# A nanobody against a cyanobacterial plasmid stabilization protein

This site on a plasmid stabilization system protein from Cyanophyceae mixes greasy side chains with acidic and basic ones, mostly on helices. A binder has to cover the hydrophobic surface without burying a charge that lacks a partner. The structures here are models, and every verdict on binding comes from calculation rather than experiment.

Target sequence: MAKLIWSFPAKADLDRHYYYLAAHEPSAARKAIKAISKAAKRLASMPYLGAVLEEKSSLRKWPVSFGKYGYVIHYTVTNNAVVIDAVYHGREERSY

Starting nanobody sequence: QVQLQESGGGLVQAGGSLRLSCAASGTILSLNDVGWYRQAPGKQREWVAGIYTDGRTEYADFVKGRFTISRDNAKNTVFLQMNSLKPEDTAVYYCNRGDEFEGVPLGPWGKGTQVTVSS

Co-folded model of the target and the binder:
Amino acid sequence: MAKLIWSFPAKADLDRHYYYLAAHEPSAARKAIKAISKAAKRLASMPYLGAVLEEKSSLRKWPVSFGKYGYVIHYTVTNNAVVIDAVYHGREERSY
Amino acid sequence: QVQLQESGGGLVQAGGSLRLSCAASGTILSLNDVGWYRQAPGKQREWVAGIYTDGRTEYADFVKGRFTISRDNAKNTVFLQMNSLKPEDTAVYYCNRGDEFEGVPLGPWGKGTQVTVSS
């Protein structure tokens, strides 16, 4: 089982997503964060589940189902760790 | 109950320096990833710098070597040394623990410490 590391940018992403939803529905915000956290833990157990975004950098992505658009985890696999690099809302990731 | 308290802000001229402090009660900060964040009026809160439990540091691109994060375990305090300050660094600065998330990602934010850089 690989170590799970949340980068500081990814933590900032979580904060943004939480407060966006919590403005109207705090329970939905907590559920969204829980879904993302659960998915990240699953990636630590099975690091190669996500689709390759960039082979040379070991960058991968994994979708998280939630609401209409969900979220996308961007992560890097190292020898001993899964590093969560970013968490985008489904509409954000499509724009980049 | 874990409490983080930011201090060390103030008014400084461009090119000046400030050292911010993040003191904790209710936890041992060296057991947590600790980050500094800032929020200017009308903008979203953004990450500035972080120190991991293993001592590695990471900085946002806009820092460009001007800021240094450090930890003093004896004082249970994390510092942000800010040099070569610019007017665009004006913001309220917050520290936060980088714990694994279980429900609320970064938990409640403190009051922060105001940094104002005049030109």

Numbering runs sequentially along each chain, not by an antibody scheme. Each mutant is built on, and compared with, the working design, meaning the best so far.

## Target Phe8 and the nearby helices

The first mutant, p.Gly50Lys, changes a CDR2 glycine that grazes target Phe8. The predicted effect is strongly negative. No reliable binding pose emerges, perhaps because a long, charged side chain has no room beside that ring.

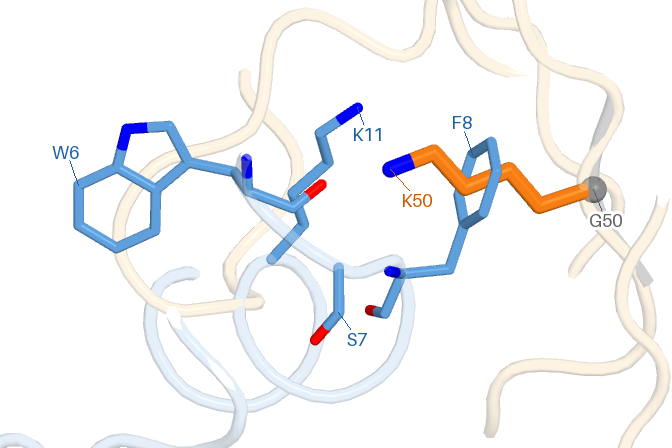
The p.Gly50Lys mutant is overlaid on the earlier pose near target Phe8 and Lys11, with the old side chain gray, the new one orange and target residues blue. In every panel, a dashed line is a polar contact in that particular model; the text counts only contacts that most of the models share.

In CDR3, p.Glu102Asp/p.Pro105Asp replaces a glutamate that brushes target Lys41 and a proline that rests against Leu14, Tyr18 and Ile33. Predicted affinity is lower. Asp102 skims Ser37 and Lys41, while Asp105 keeps only Tyr18. A carboxylate probably suits this hydrophobic patch poorly, though neither mutation is tested alone.

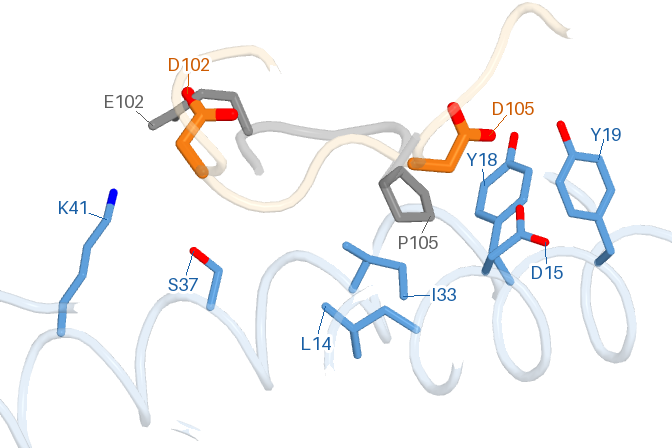
The p.Glu102Asp/p.Pro105Asp sites appear with target Leu14, Tyr18, Ile33 and Lys41.

The mutant p.Asp33Tyr/p.Tyr52Ile alters two residues that lie against target Phe8, and Asp33, in CDR1, also forms a salt bridge with Lys11. It ranks far lower. The model finds no dependable pose, and losing either the charge pair or the ring at 52 could be responsible.

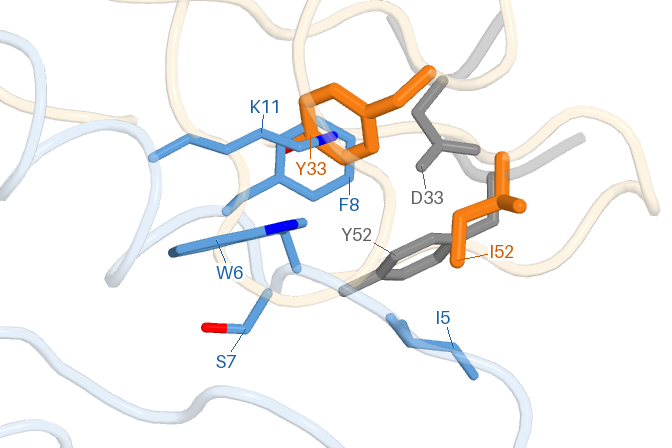
Overlaid on the earlier pose, p.Asp33Tyr/p.Tyr52Ile is shown with target Phe8 and Lys11.

With p.Tyr52Met, the tyrosine against target Phe8 changes by itself. This mutant is expected to be a much weaker binder and cannot be placed with confidence. Methionine is hydrophobic but flexible, which suggests that greasiness alone cannot stand in for tyrosine's flat ring and hydroxyl.

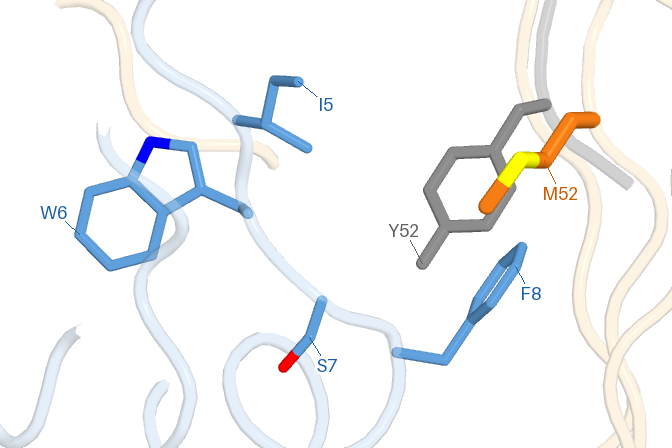
The p.Tyr52Met site is shown with target Ile5, Trp6, Ser7 and Phe8.

Next, p.Gly50Pro revisits the glycine at the edge of target Phe8. It is predicted to be highly deleterious, with no convincing pose. Proline adds bulk and restricts the backbone, and this position may tolerate neither.

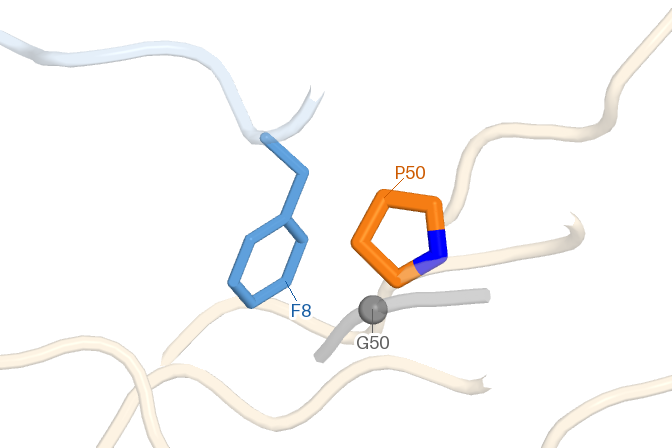
The p.Gly50Pro site is drawn with target Phe8.

In p.Gly35Tyr/p.Tyr52Val, a CDR1 glycine that just reaches target Phe8 changes along with the tyrosine packed against it. Predicted affinity is much lower. The complex is left undefined, so a ring at 35 evidently does not make up for the one removed, and may add crowding.

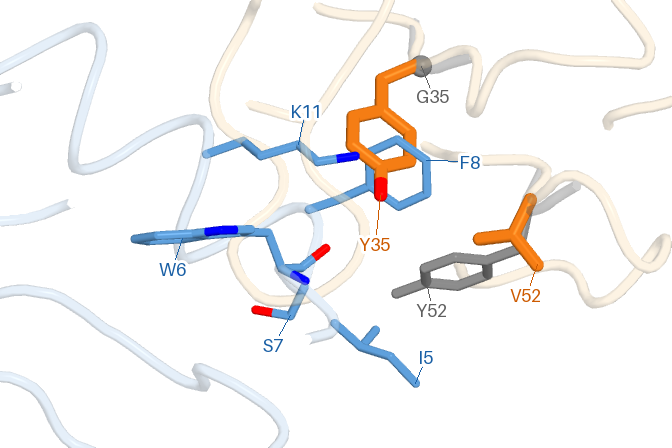
The p.Gly35Tyr/p.Tyr52Val mutant is laid onto the earlier pose near target Phe8 and Lys11.

The CDR1 mutation p.Asn32Asp affects a residue with no persistent target contact. It is predicted to be neutral and is not kept. Asp32 also stays clear of the target, which probably explains why the added charge matters little.

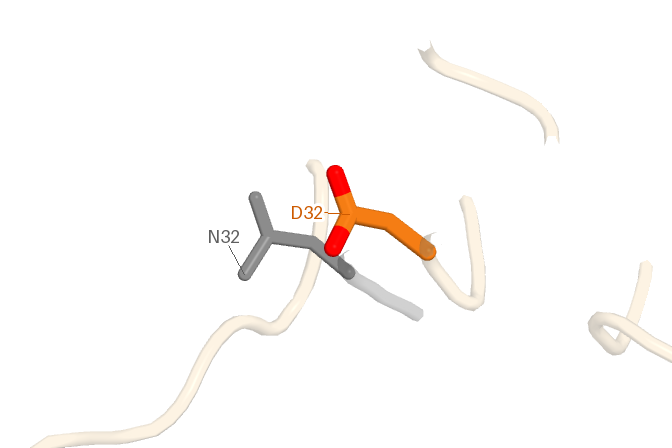
The p.Asn32Asp site is shown with no target residue near enough to draw.

The pair p.Tyr52Ala/p.Glu58Lys trims the tyrosine on target Phe8 and reverses the charge of a CDR2 residue that brushes Phe8 and Pro9. The predicted effect is sharply negative, and no trustworthy pose results. Losing Tyr52 may be enough, so the role of Lys58 is unknown.

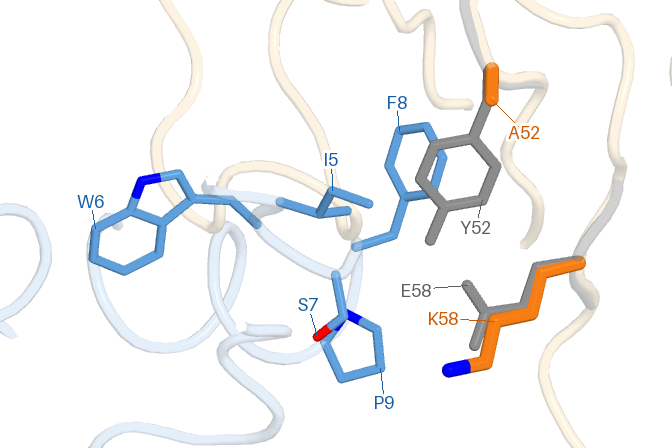
On the earlier pose, p.Tyr52Ala/p.Glu58Lys is drawn with target Phe8 and Pro9.

The mutant p.Tyr52Ser/p.Gly98Glu changes the same tyrosine and a CDR3 glycine in light contact with target Lys11. It ranks far lower and has no settled pose. Glutamate could in principle pair with lysine, but any such gain seems insufficient once the ring is gone.

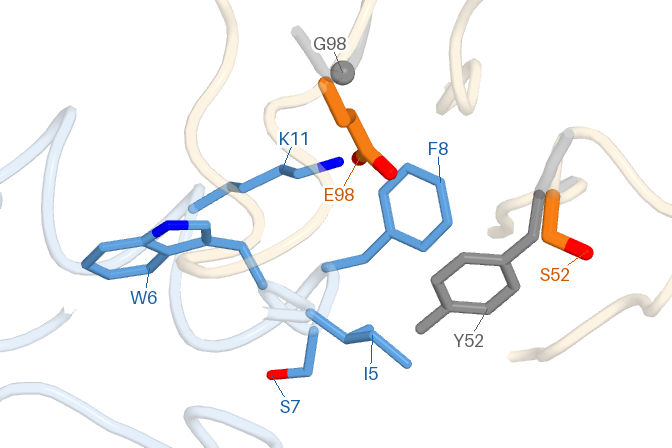
The p.Tyr52Ser/p.Gly98Glu mutant is overlaid on the earlier pose near target Phe8 and Lys11.

In p.Tyr52Phe/p.Gly107Tyr, the ring on target Phe8 loses its hydroxyl, and a CDR3 glycine grazing Tyr19 gains a large side chain. A much weaker binder is expected, again without a reliable pose. The hydroxyl may matter, or Tyr107 may not fit; this mutant cannot separate the two.

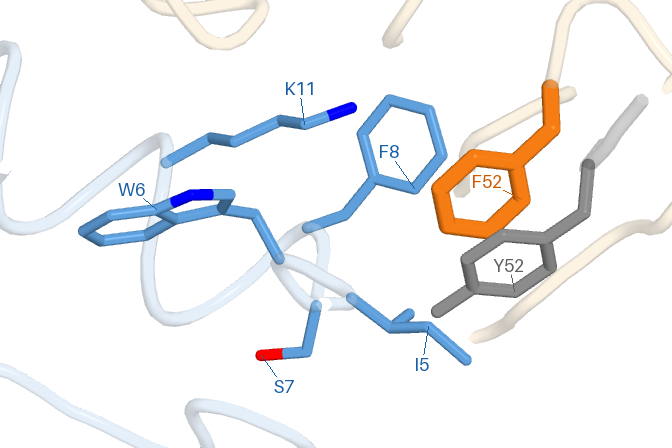
The p.Tyr52Phe mutation appears with target Ile5, Ser7 and Phe8.

## The CDR3 loop

The mutant p.Gly103Ser/p.Leu106Phe replaces a glycine that skims target Tyr18, Arg30 and Ile33, and a leucine lying against Asp15. Predicted affinity is essentially unchanged, so the starting sequence remains the working design. Ser103 brushes Ser37 and Lys41, and Phe106 covers Leu14 as well as Asp15. The loop seems to accommodate the pair without net gain.

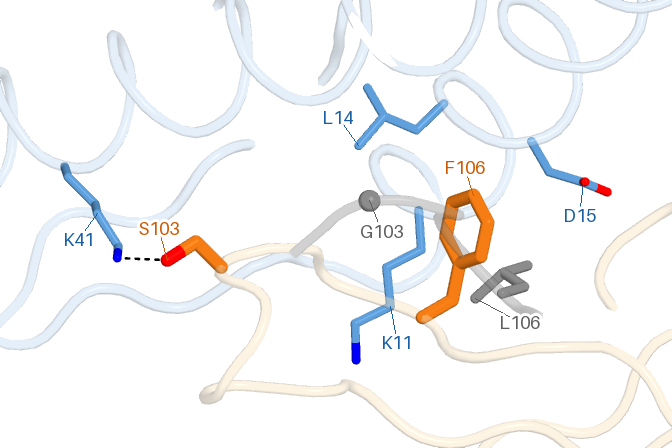
The p.Gly103Ser/p.Leu106Phe sites are shown with target Leu14, Asp15 and Lys41.

With p.Glu102Ser, the glutamate that lightly touches target Lys41 becomes small and uncharged. The predicted effect is positive, and this mutant becomes the working design. Ser102 still only brushes Lys41, but the binder's framework Gln44 now packs against target Arg16. The benefit may be indirect, through how the nanobody sits, since the local contact does not explain it.

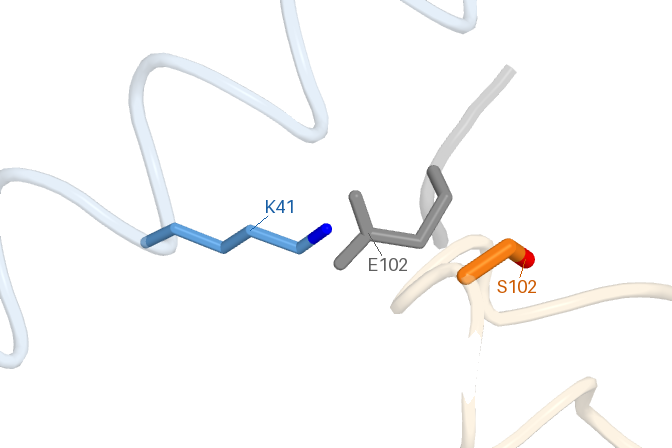
The p.Glu102Ser site is shown with target Lys41, the old binder laid onto the new pose.

In this background, p.Gly103Pro changes a glycine that now grazes target Ser37 and Lys41. It ranks lower. Pro103 meets Trp6 and Leu14, but the pose shifts, parting binder Leu106 from target Lys11 and binder Trp109 from target Asp15. A stiffer loop apparently buys local packing at the expense of other contacts.

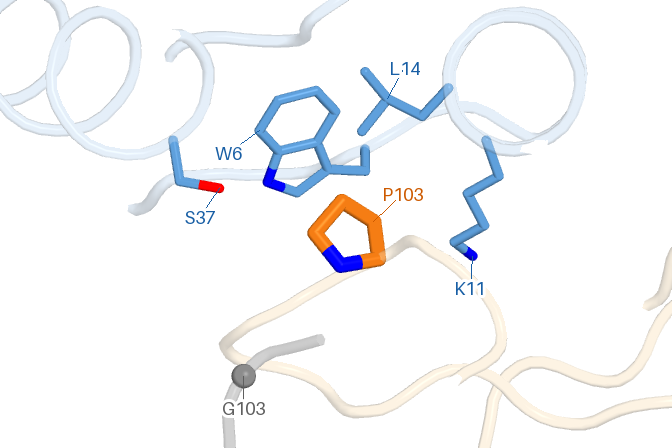
The p.Gly103Pro site is drawn with target Trp6 and Leu14, the old binder laid onto the new pose.

The mutant p.Glu100Pro/p.Gly103Pro changes that glycine together with a glutamate that has no stable contact. It is predicted to be deleterious. Pro100 brushes target Leu4 and Trp6, and Pro103 lies against Leu14. The nanobody moves again, its Gln44 leaving Arg16 and its Trp109 leaving Asp15, a pattern that points to Pro103.

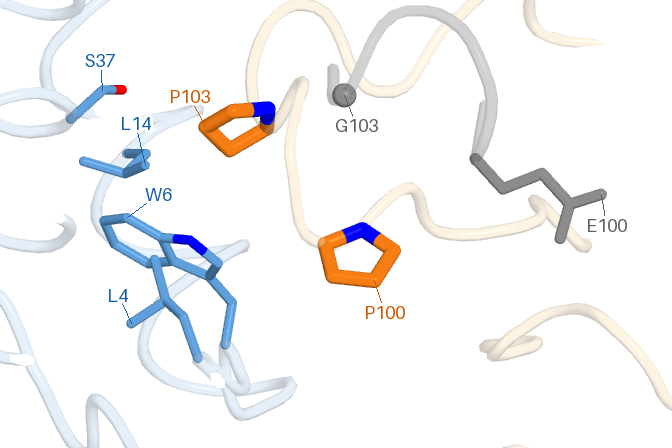
The p.Glu100Pro/p.Gly103Pro sites appear with target Leu4, Trp6 and Leu14, the old binder laid onto the new pose.

## CDR2 and the flanking loops

In p.Gly50Arg/p.Gly103Leu, the glycine beside target Phe8 and the one near Ser37 and Lys41 both gain large side chains. Predicted affinity is far lower, and no credible pose forms. Arginine, like lysine and proline, may crowd position 50, although Leu103 could contribute.

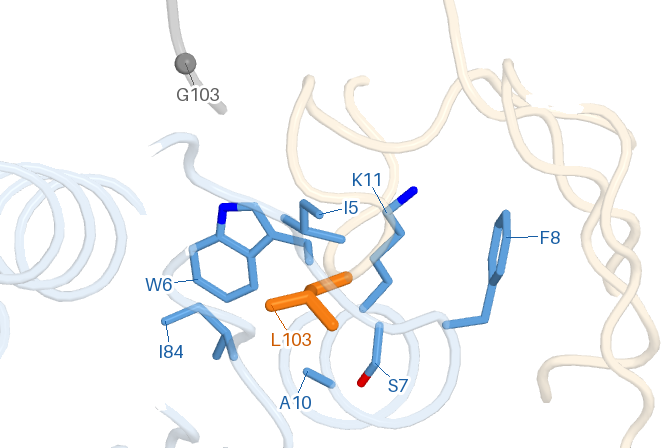
The p.Gly103Leu mutation is overlaid on the earlier pose near target Trp6, Phe8 and Lys11.

The pair p.Asp33Phe/p.Tyr52Ser replaces the aspartate touching target Phe8 and paired with Lys11, plus the tyrosine, which now packs against Ser7 and Phe8 and hydrogen bonds to the Phe8 backbone. The predicted effect is strongly negative, leaving the pose uncertain. A ring at 33 apparently cannot compensate for these interactions.

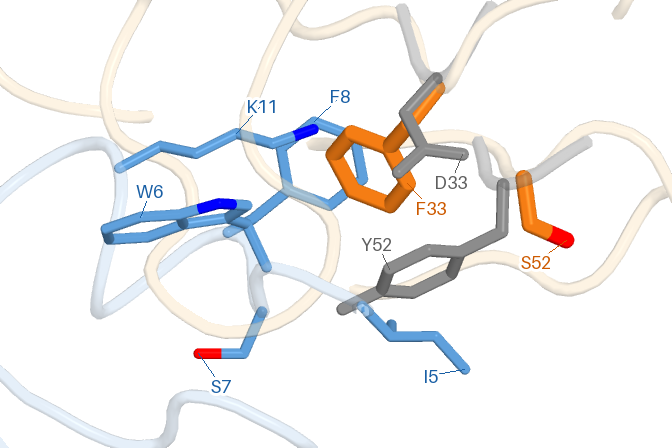
On the earlier pose, p.Asp33Phe/p.Tyr52Ser is shown with target Ser7, Phe8 and Lys11.

## CDR3 positions 100 to 104

The mutant p.Glu100Pro/p.Phe101Asn alters two residues that make no lasting target contact. It is expected to be a stronger binder and becomes the working design. Neither new residue holds a contact either. The pair may favor a useful loop shape or remove an exposed hydrophobic ring, but neither mutation can be credited alone.

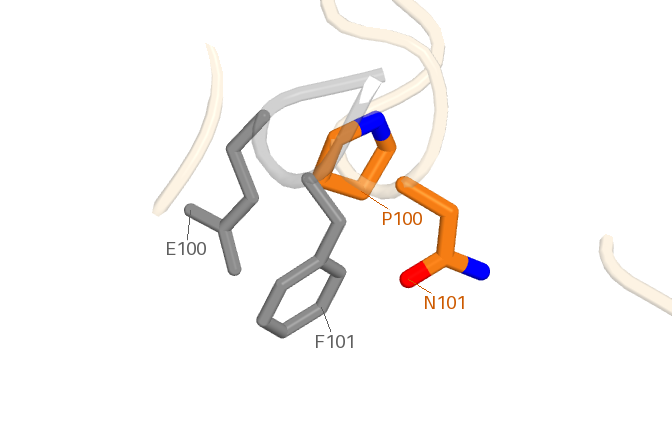
The p.Glu100Pro/p.Phe101Asn sites are shown with no target residue close enough to draw.

On this design, p.Gly103Pro replaces a glycine that no longer makes a steady contact. It ranks far lower. Pro103 reaches target Trp6, but binder Arg45 loses its salt bridge with Asp15, Tyr52 leaves Ile5, and Pro105 leaves Trp6. Even without touching the target, glycine may allow a backbone shape that proline cannot adopt.

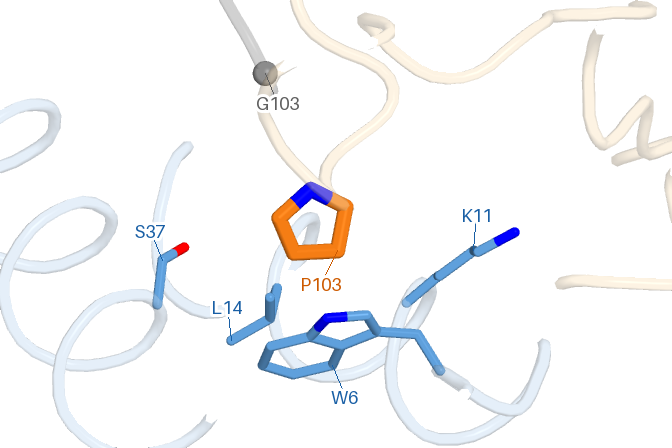
The p.Gly103Pro site appears with target Trp6 and Leu14, the old binder laid onto the new pose.

The mutant p.Gly103Pro/p.Val104Leu changes that glycine and the valine resting on target Ile33. It is predicted to be highly deleterious. Leu104 keeps Ile33, and Pro103 meets Trp6 and Leu14, but binder Tyr52 loses Ile5 while Pro105 loses Trp6 and Lys11. The proline is the likelier cause, given its effect alone.

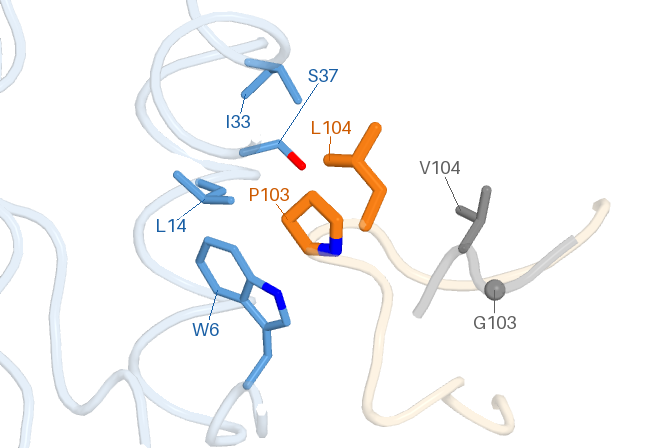
The p.Gly103Pro/p.Val104Leu sites are drawn with target Trp6, Leu14 and Ile33, the old binder laid onto the new pose.

## The whole interface

The best design carries p.Glu100Pro/p.Phe101Asn/p.Glu102Ser. It ranks far higher than the start, though its predicted interface is only moderately confident.

Final nanobody sequence: QVQLQESGGGLVQAGGSLRLSCAASGTILSLNDVGWYRQAPGKQREWVAGIYTDGRTEYADFVKGRFTISRDNAKNTVFLQMNSLKPEDTAVYYCNRGDPNSGVPLGPWGKGTQVTVSS

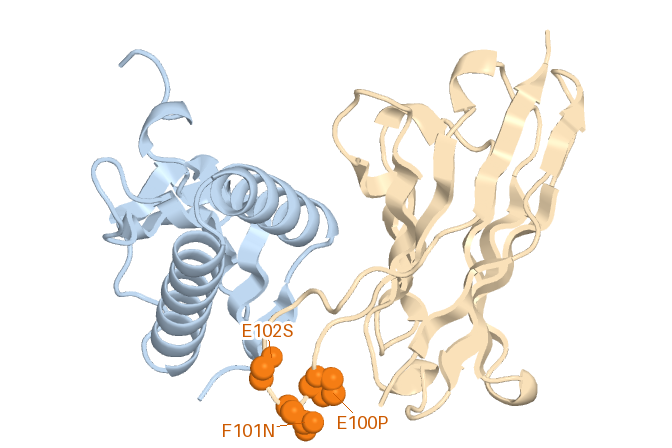
The final complex shows the target in pale blue, the binder in pale orange and side chains that differ from the start as orange spheres.

The predictions favor enclosing target Phe8 with binder Tyr52, Trp47 and Asp33, while leaving Gly50 small. Tyr52 also covers Ile5 and Ser7 and hydrogen bonds to the Phe8 backbone; every mutant lacking it ranks far lower. Trp47 and Glu58 cover target Pro9.

The modelled charge pairs join binder Asp33 to target Lys11, and binder Arg45 to target Asp15. The framework adds a hydrogen bond from Trp109 to Asp15 and packing from Gln44 to Arg16, although these residues are never mutated.

In CDR3, the predictions favor nonpolar side chains: Val104 on target Ile33, Pro105 on Trp6, Lys11 and Leu14, and Leu106 along Lys11 and Asp15. Ahead of these they favor the uncharged Pro100, Asn101 and Ser102, followed by a flexible Gly103. They argue against bulk at 50, replacing Tyr52, proline at 103 and, less certainly, an acid at 105.